Engineer: Let's start with the tryptophan that lies exposed on a strand of this target, with a glutamate two places before it in sequence. What are we looking at?

Analyst: The target is Imm1, an immunity protein from Lentzea, and the tryptophan is part of the surface our nanobody is modelled against. Structures and outcomes alike are computed, the effects being judged from interface scores and never from an experiment.

Engineer: Here are the two chains, each numbered straight along its sequence, not by an antibody scheme.
Target: MSELAREFLMYVHTRANDRSAKRECWSYTRGEVTLTLGLGPGVGFALWTDGGSEWITSGGTNEDPVTYETDEETTEDFPAGCEHPIEVIIGVLERFVEHEDRSSDVRWASFRAASTRE
Starting binder: QVQLVESGGGLVQAGGSLRLSCAASGFTLSVWRMEWYRQAPGKEREGVASLSRFGHGTRYADSVKGRFTISRDNAKNTVYLQMNSLKPEDTAVYYCNVKNTKHFGGPKEYWGQGTQVTVSA

Predicted complex (target, then binder):
Amino acid sequence: MSELAREFLMYVHTRANDRSAKRECWSYTRGEVTLTLGLGPGVGFALWTDGGSEWITSGGTNEDPVTYETDEETTEDFPAGCEHPIEVIIGVLERFVEHEDRSSDVRWASFRAASTRE
Amino acid sequence: QVQLVESGGGLVQAGGSLRLSCAASGFTLSVWRMEWYRQAPGKEREGVASLSRFGHGTRYADSVKGRFTISRDNAKNTVYLQMNSLKPEDTAVYYCNVKNTKHFGGPKEYWGQGTQVTVSA
């Protein structure tokens, strides 16, 4: 595991202990895969992007769409059911950085970022 | 390998329209902030249009509002700039740019090679 991957794991663990944590996203790229984590107060989601497909965690706890800060001064909505206990999301990150695998310990659904084509 | 390729530039009369394309390979555009910039001879590069990482927000320079539209086709992994009611002052090299400022370890940013747009009176 690279030093950067270890630092990211530590950061996410720190966020898991912050009950007042603001909902925001962080991305980490390994090879052609980018893993985006939504990190919130005791909850989060994971979004897997592998060059042509996008998958988001599903079957989770939020009944309504949820808003995360995705960039400076920018917020965007993510689907109902995407959020899981943060420990589940830590497990997703561990699988990705140790094995380059999308975790089978959580449900995933196809994710489609908003299209602006009309 | 990440690659951005612009196309669709050319010569057009004032009042005309062009659609620029920026096709991405080696990554999926839907998780990146996408911007169009332009640079006219003797001037600094300026931002023209911006599309948020997941597609919910757009921003435009005042000089192009109502005339230019940024859009994305996720199936084609391509971002567009529709330019209507073109003026001679729109003459410039147009560049696509993608960035992710929330990448752990530091921001990621890529540029295309640019495409020339020339608007004649």

Analyst: So the tryptophan is the target's W26 and the glutamate is E24. The binder's third loop, CDR3, runs alongside them. CDR1 and CDR2 cover the neighbouring strands and loops. The starting design is our first running best.

Engineer: True or false: F54S in CDR2 with H103Q in CDR3 makes the binder a weaker binder of the target.

Analyst: True, it is predicted to be weaker, so the starting design stays. F54 lies against the target's T70, E76, F78 and F111; S54 keeps only E76 from that group. Q103 still hydrogen-bonds to T29 but loses its contact with Y28. A likely reason is that serine is too small and polar to replace a phenylalanine among the target's aromatics, though the mutant doesn't separate the two swaps.

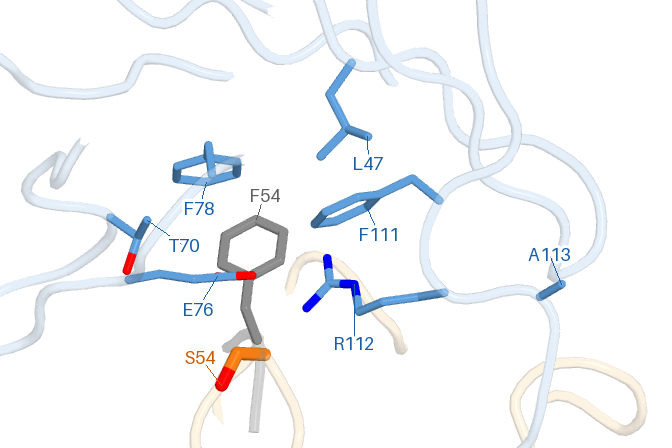
Close-up of F54S, with the old side chain gray, the new one orange and the target's residues blue, among them T70, E76, F78 and F111. The close-ups each come from a single predicted structure, whose polar contacts are dashed; the text goes by what most predictions agree on, which may be fewer bonds.

Engineer: Which better describes the mutant with V31P in CDR1 and L51F in CDR2: a stronger binder than the running best, or a weaker one?

Analyst: Neither; it is predicted to bind equivalently, and the running best is unchanged. V31 rests against the target's T49, and P31 touches T34 as well. L51 only grazes T116, while F51 reaches S115. Both positions swap one modest nonpolar contact for another, which probably explains the flat result.

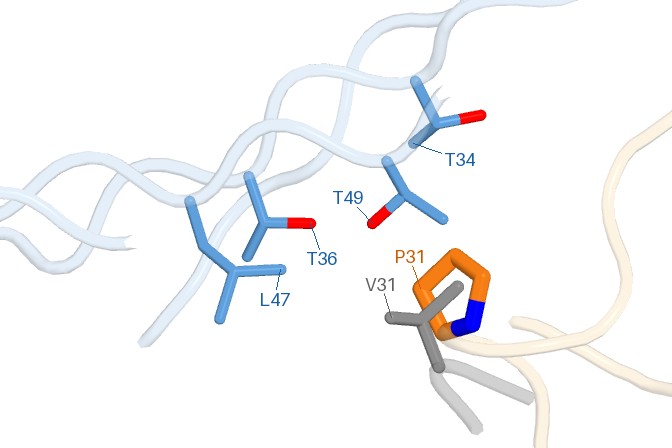
Close-up of V31P near the target's T34, T36, L47 and T49.

Engineer: Give me a call on S30V in CDR1 plus H103Q again: keep, cut, or indifferent?

Analyst: Indifferent; predicted binding is flat, and nothing is carried forward. S30 hydrogen-bonds to the target's E54. V30 can't, but it gains contact with T49 and F111. Q103 makes the same reduced contacts as before. One polar contact may simply have been traded for nonpolar ones. H103Q looks tolerable here, which shifts some suspicion for the first mutant onto F54S.

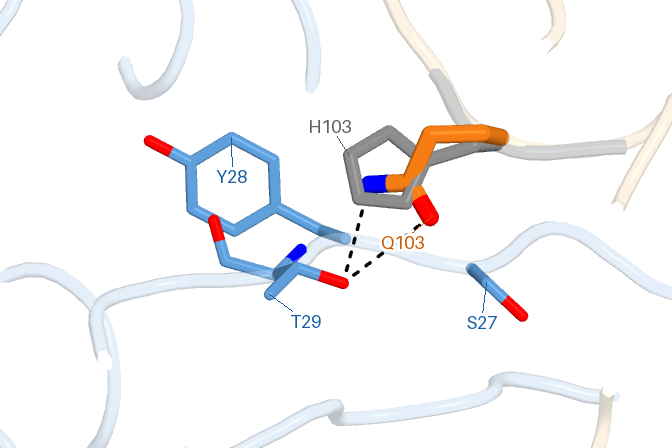
Close-up of H103Q beside the target's S27, Y28 and T29.

Engineer: If it isn't too much trouble, could you let me know whether S52T with F54M, both in CDR2, is likely to hurt the interaction with the target?

Analyst: No, it should actually help: the prediction is better binding, and this mutant becomes the running best. T52 keeps the hydrogen bond to the target's E76 and adds contact with T74, plausibly through its extra methyl group. M54 still covers T70, E76 and F78, giving up F111 for L47. Which swap brings the gain is not settled.

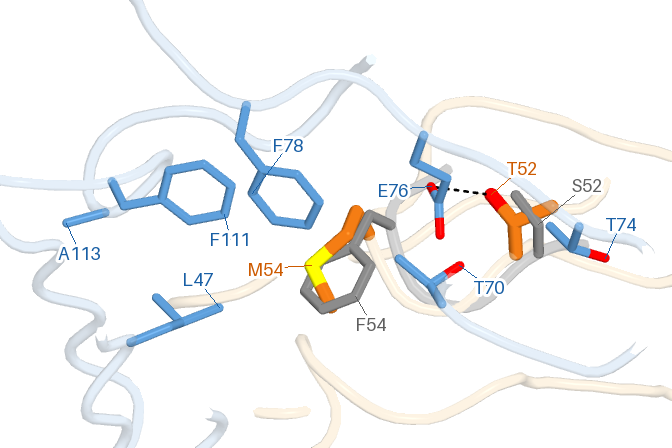
Close-up of F54M and S52T, with the target's L47, T70, T74, E76 and F78 among the residues drawn.

Engineer: Does G55Q in CDR2 with F104I in CDR3 reduce the binder's affinity for the target?

Analyst: Yes, it is predicted to reduce it, so the running best stays. F104 is the binder's plug in a greasy patch, touching the target's L4, E7, F8, Y11 and W26. I104 holds on to only L4 and F8. Q55 does gain a hydrogen bond to the backbone of A114. The smaller, non-aromatic isoleucine probably fills the patch less well, but Q55 could share the blame.

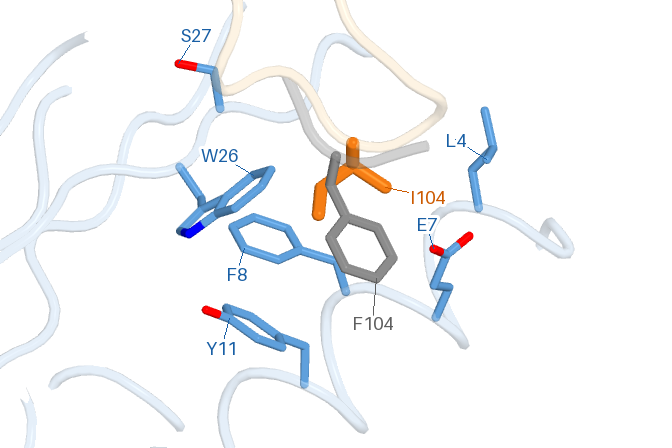
Close-up of F104I near the target's L4, E7, F8, Y11, W26 and S27.

Engineer: True or false: L51R with R53F, both in CDR2, makes the binder a weaker binder.

Analyst: True, the prediction is weaker, and the running best holds. R51 forms a salt bridge with the target's E118. But R53 had hydrogen-bonded to S27 and to the backbone of T70, with its own backbone bonded to E76, and F53 has none of these. It lies against E54, F111 and A113 instead. Losing that polar network likely outweighs the new salt bridge.

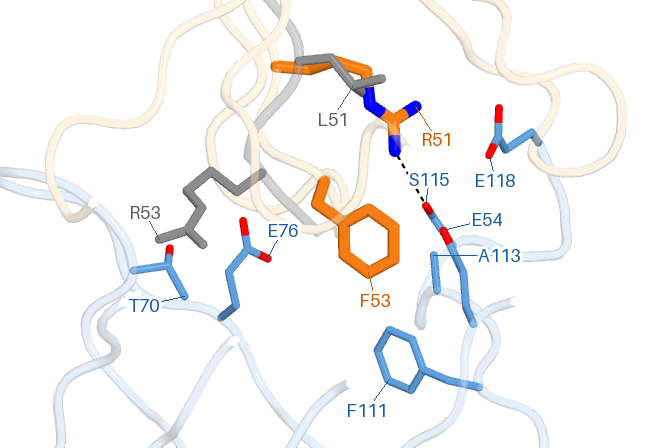
Close-up of R53F and L51R, with the target's E54, T70, E76, F111 and E118 among the residues drawn.

Engineer: Which better describes V31T in CDR1 with K102R in CDR3: a stronger binder than the running best, or a weaker one?

Analyst: Neither; it is modelled as equivalent, and the running best stays put. K102 makes a salt bridge with the target's E24 and lies along C25 and W26. R102 keeps the salt bridge, adds one with E69, and still touches W26. T31 makes a small contact with L47. Keeping the positive charge beside E24 is probably what matters; the extra salt bridge brings no visible gain.

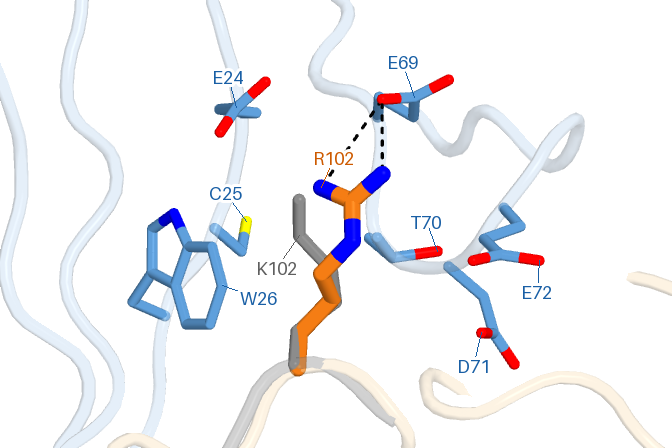
Close-up of K102R near the target's E24, W26, E69, D71 and neighbouring residues.

Engineer: Give me a call on V31Q plus K102T: keep, cut, or indifferent?

Analyst: Cut; predicted binding worsens, and the running best remains. T102 still touches the target's W26 and keeps its backbone pairing with S27, but the salt bridge to E24 is gone. Q31 picks up a hydrogen bond to E54, which doesn't rescue the mutant. Threonine has no charge to offer E24, the likeliest reason for the loss.

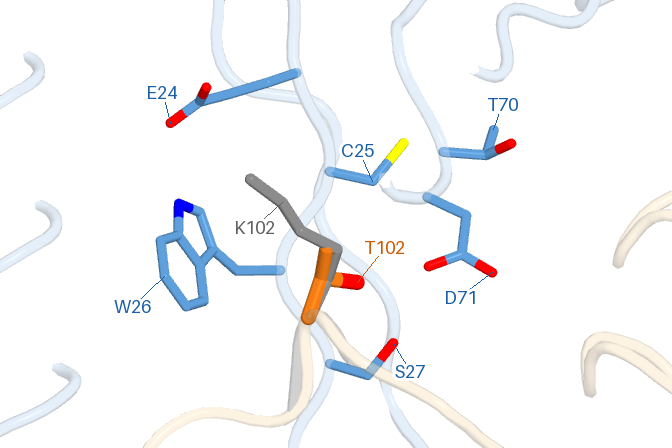
Close-up of K102T near the target's E24, C25, W26, S27, T70 and D71.

Engineer: If it isn't too much trouble, could you let me know whether M54Y with G55H, neighbours in CDR2, is likely to hurt the interaction?

Analyst: Yes, it likely hurts it, by the prediction, so neither swap is carried forward. Yet the contacts look richer. Y54 keeps everything M54 touched, adds the target's T36 and F111, and hydrogen-bonds to T36. H55 bonds to the backbone of A114. Elsewhere, T52 loses T74. The contacts don't really explain this one, and a longer contact list clearly doesn't guarantee a better design.

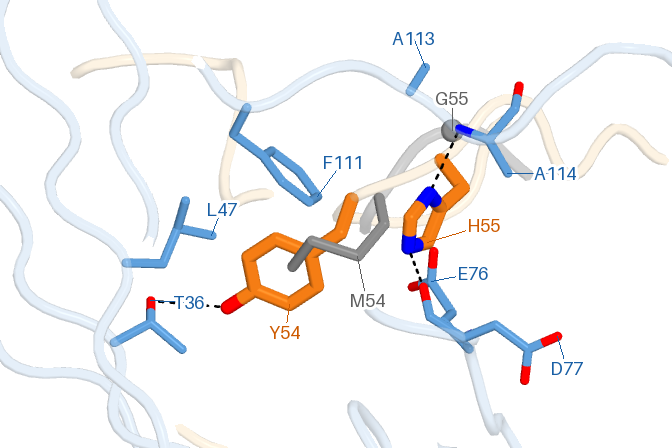
Close-up of M54Y and G55H, with the target's T36, L47, E76, F111 and A114 among the residues drawn.

Engineer: Does K102G with H103L, side by side in CDR3, reduce the affinity?

Analyst: Yes, by a large margin in the prediction, and the running best stays. The modelling can't settle on a trustworthy placement for this mutant, so there are no new contacts to read. What is removed is clear: the lysine that pairs with the target's E24, and the histidine that bonds to T29. Glycine has no side chain to replace the first, a probable part of the problem.

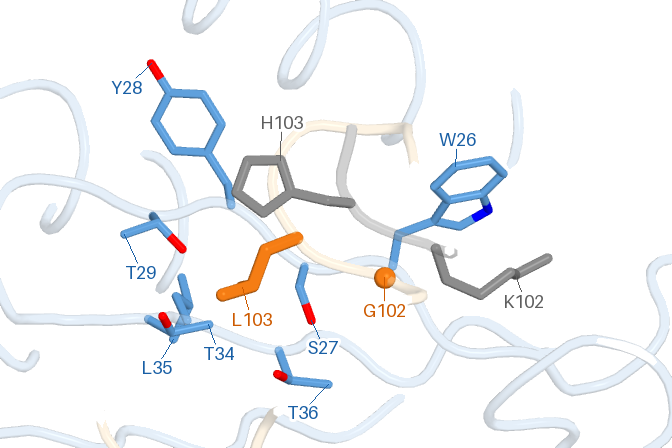
Close-up of H103L and K102G, with the mutant laid onto the earlier design's pose, near the target's W26, S27, Y28 and T29.

Engineer: True or false: T28E in CDR1 with T52Y in CDR2 makes the binder a weaker binder.

Analyst: True, and the predicted drop is large; the running best is kept. E28 sits close to the target's E32, two negative charges that should repel, though it does bond to the backbone of G52. Y52 still touches T74 but loses the hydrogen bond to E76. Either swap could be responsible.

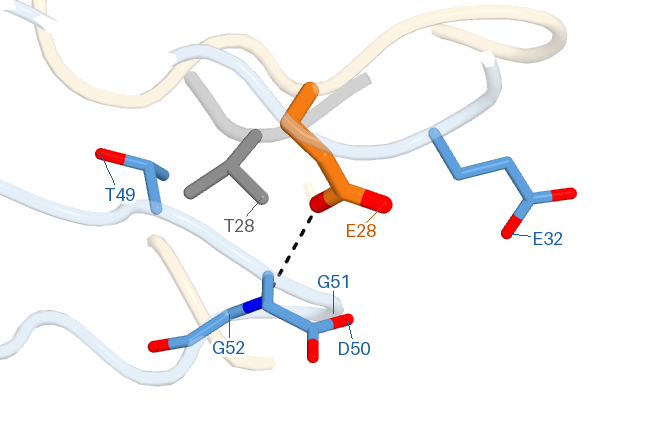
Close-up of T28E near the target's E32, T49, D50, G51 and G52.

Engineer: Which better describes V31H with F104I: a stronger binder than the running best, or a weaker one?

Analyst: A weaker one, according to the prediction, so the running best stands. H31 gains a good deal, with hydrogen bonds to the target's T36 and T49. I104 keeps L4, E7, F8 and W26 but again loses Y11. This is the second weaker mutant with isoleucine here, each with a different partner, which makes the loss of the aromatic ring the more likely cause.

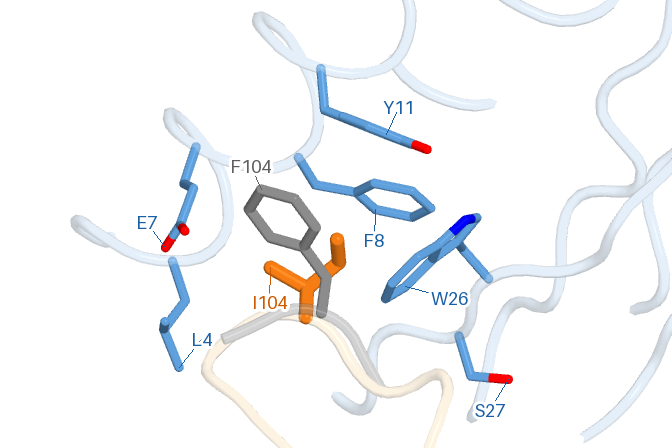
Close-up of F104I near the target's L4, E7, F8, Y11, W26 and S27.

Engineer: Give me a call on M54F in CDR2 plus T101N in CDR3: keep, cut, or indifferent?

Analyst: Indifferent; predicted binding is flat, and M54 and T101 stay. F54 trades the target's L47 for F111 and holds the rest. N101 keeps the hydrogen bond to D71, as a small polar residue can. If methionine and phenylalanine are near equals at 54, the earlier gain may owe more to S52T, but T101N clouds that comparison.

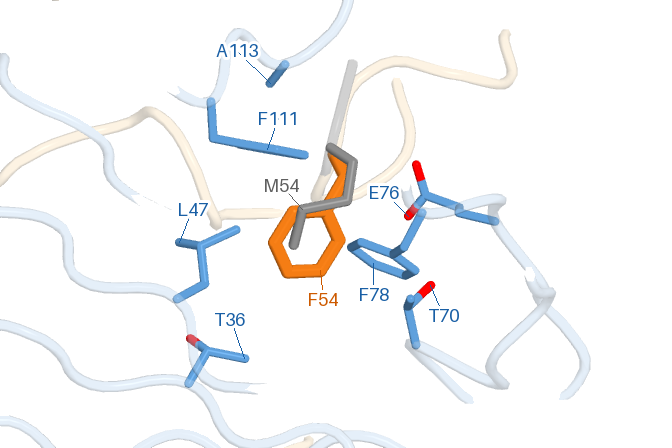
Close-up of M54F, with the target's L47, T70, E76, F78 and F111 among the residues drawn.

Engineer: If it isn't too much trouble, could you let me know whether G55H with H103D is likely to hurt the interaction?

Analyst: No, it should actually help; the mutant is predicted to be better and becomes the running best. The contacts don't say why. D103 gives up the hydrogen bonds to the target's T29 and merely skims the strand, and H55 makes only slight contact with E76 and R112. Over in CDR1, S30 switches its hydrogen bond from E54 to T49. H55 also appeared in a weaker mutant, beside Y54, so its partner matters.

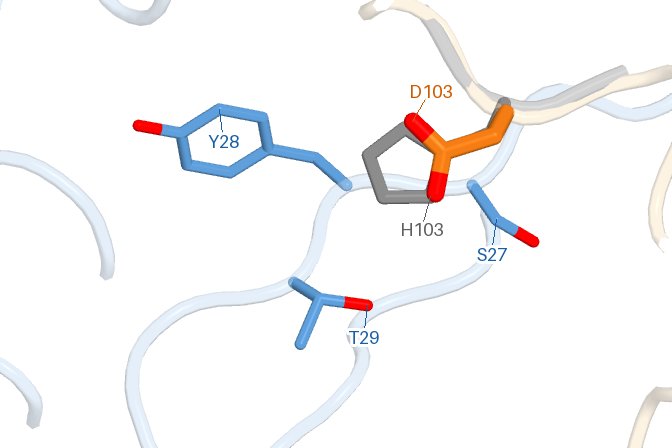
Close-up of H103D beside the target's S27, Y28 and T29.

Engineer: Does T52H in CDR2 with K102V in CDR3 reduce the affinity?

Analyst: Yes, the model expects a large reduction, and the running best is unchanged. H52 still touches the target's T74 and E76 but no longer hydrogen-bonds to E76. V102 stays against C25 and W26 without the salt bridge to E24. Valine keeps the greasy contact and drops the charge, so the charge again looks important, with H52 a possible contributor.

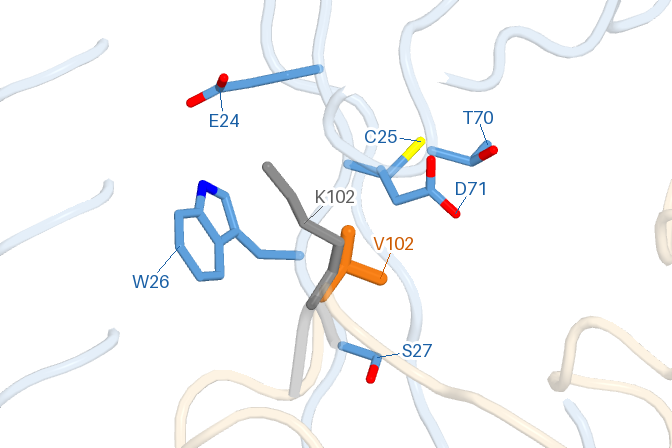
Close-up of K102V near the target's E24, C25, W26, S27, T70 and D71.

Engineer: True or false: H55V with F104Y makes the binder a weaker binder.

Analyst: True, and much weaker by prediction; the running best holds. Y104 touches the same five target residues as F104, with the same backbone pairing to S27. V55 moves onto T116, and T52 loses its hydrogen bond to E76. Perhaps tyrosine's polar hydroxyl suits the greasy patch poorly, but the contacts don't show it, and V55 may be involved.

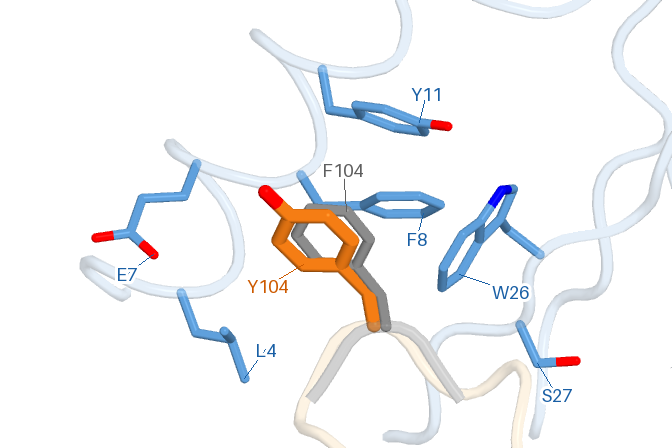
Close-up of F104Y near the target's L4, E7, F8, Y11, W26 and S27.

Engineer: Which better describes T101I with K102G, both in CDR3: a stronger binder than the running best, or a weaker one?

Analyst: A weaker one, by a wide predicted margin, so the running best stays. I101 touches the target's D71 but can't hydrogen-bond to it as T101 does. G102 keeps only the backbone pairing with S27, losing E24, C25 and W26. Two polar or charged links to acidic residues vanish together, a plausible reason for so large a drop.

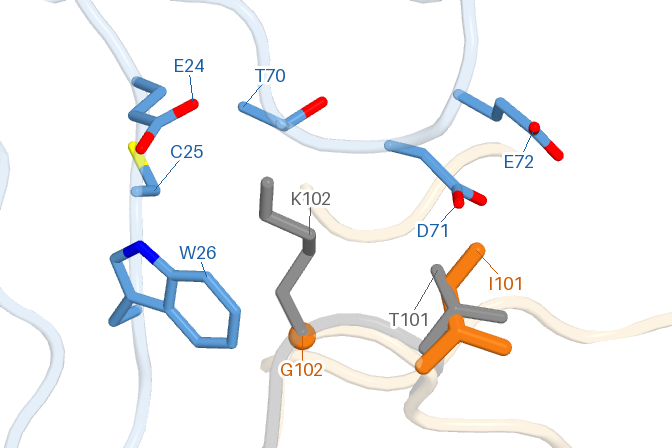
Close-up of K102G and T101I near the target's E24, C25, W26, T70, D71 and E72.

Engineer: Give me a call on T28N plus S30Q, both in CDR1: keep, cut, or indifferent?

Analyst: Keep; predicted binding improves, and this mutant is the new running best. N28 hydrogen-bonds to the backbone of the target's E32 and rests on G51. Q30 bonds to E54 and to the backbones of D50, G51 and S53, where S30 had a single side-chain bond, to T49. Longer, uncharged polar side chains probably suit this loop, though the two swaps aren't separated.

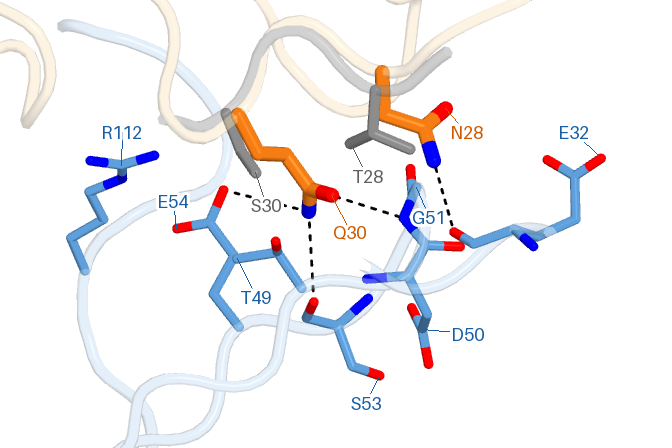
Close-up of S30Q and T28N near the target's E32, T49, D50, G51, S53, E54 and R112.

Engineer: Where does that leave us overall?

Analyst: With that mutant as the best design of the series, predicted to be far better than the start. It carries T28N, S30Q, S52T, F54M, G55H and H103D.
Best design: QVQLVESGGGLVQAGGSLRLSCAASGFNLQVWRMEWYRQAPGKEREGVASLTRMHHGTRYADSVKGRFTISRDNAKNTVYLQMNSLKPEDTAVYYCNVKNTKDFGGPKEYWGQGTQVTVSA

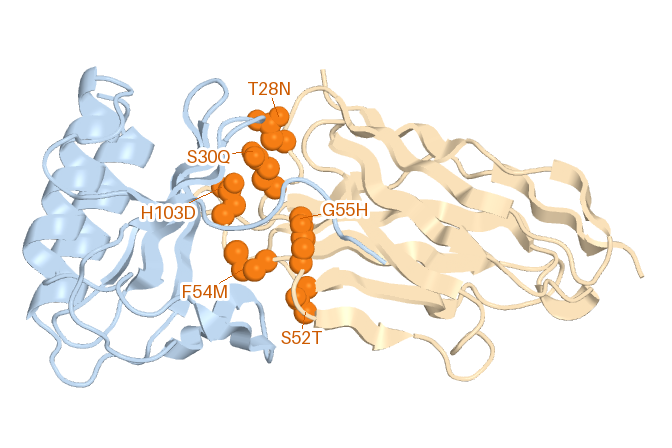
The whole final complex, with the target pale blue, the binder pale orange and the side chains that differ from the start as orange spheres.

Engineer: So what does this target want from a binder?

Analyst: The predictions favor a positive charge at 102, facing the target's E24. Arginine passes there, while every mutant with threonine, valine or glycine is weaker. They favor phenylalanine at 104, against L4, F8, Y11 and W26; isoleucine and even tyrosine appear only in weaker mutants. At 54 they favor methionine or phenylalanine over serine or tyrosine. At 52, a small hydroxyl residue that bonds to E76 looks best, with threonine in a better mutant and tyrosine and histidine in much weaker ones.

Engineer: And the polar positions?

Analyst: Keep R53 for its hydrogen bonds, and a small polar residue at 101 for D71. In CDR1, uncharged polar side chains at 28 and 30 suit the loop from E32 to E54; avoid a negative charge near E32. Positions 31 and 103 tolerate some change, and 55 depends on its partners. Nearly all of this comes from paired swaps, so treat each rule as a lead to test one swap at a time.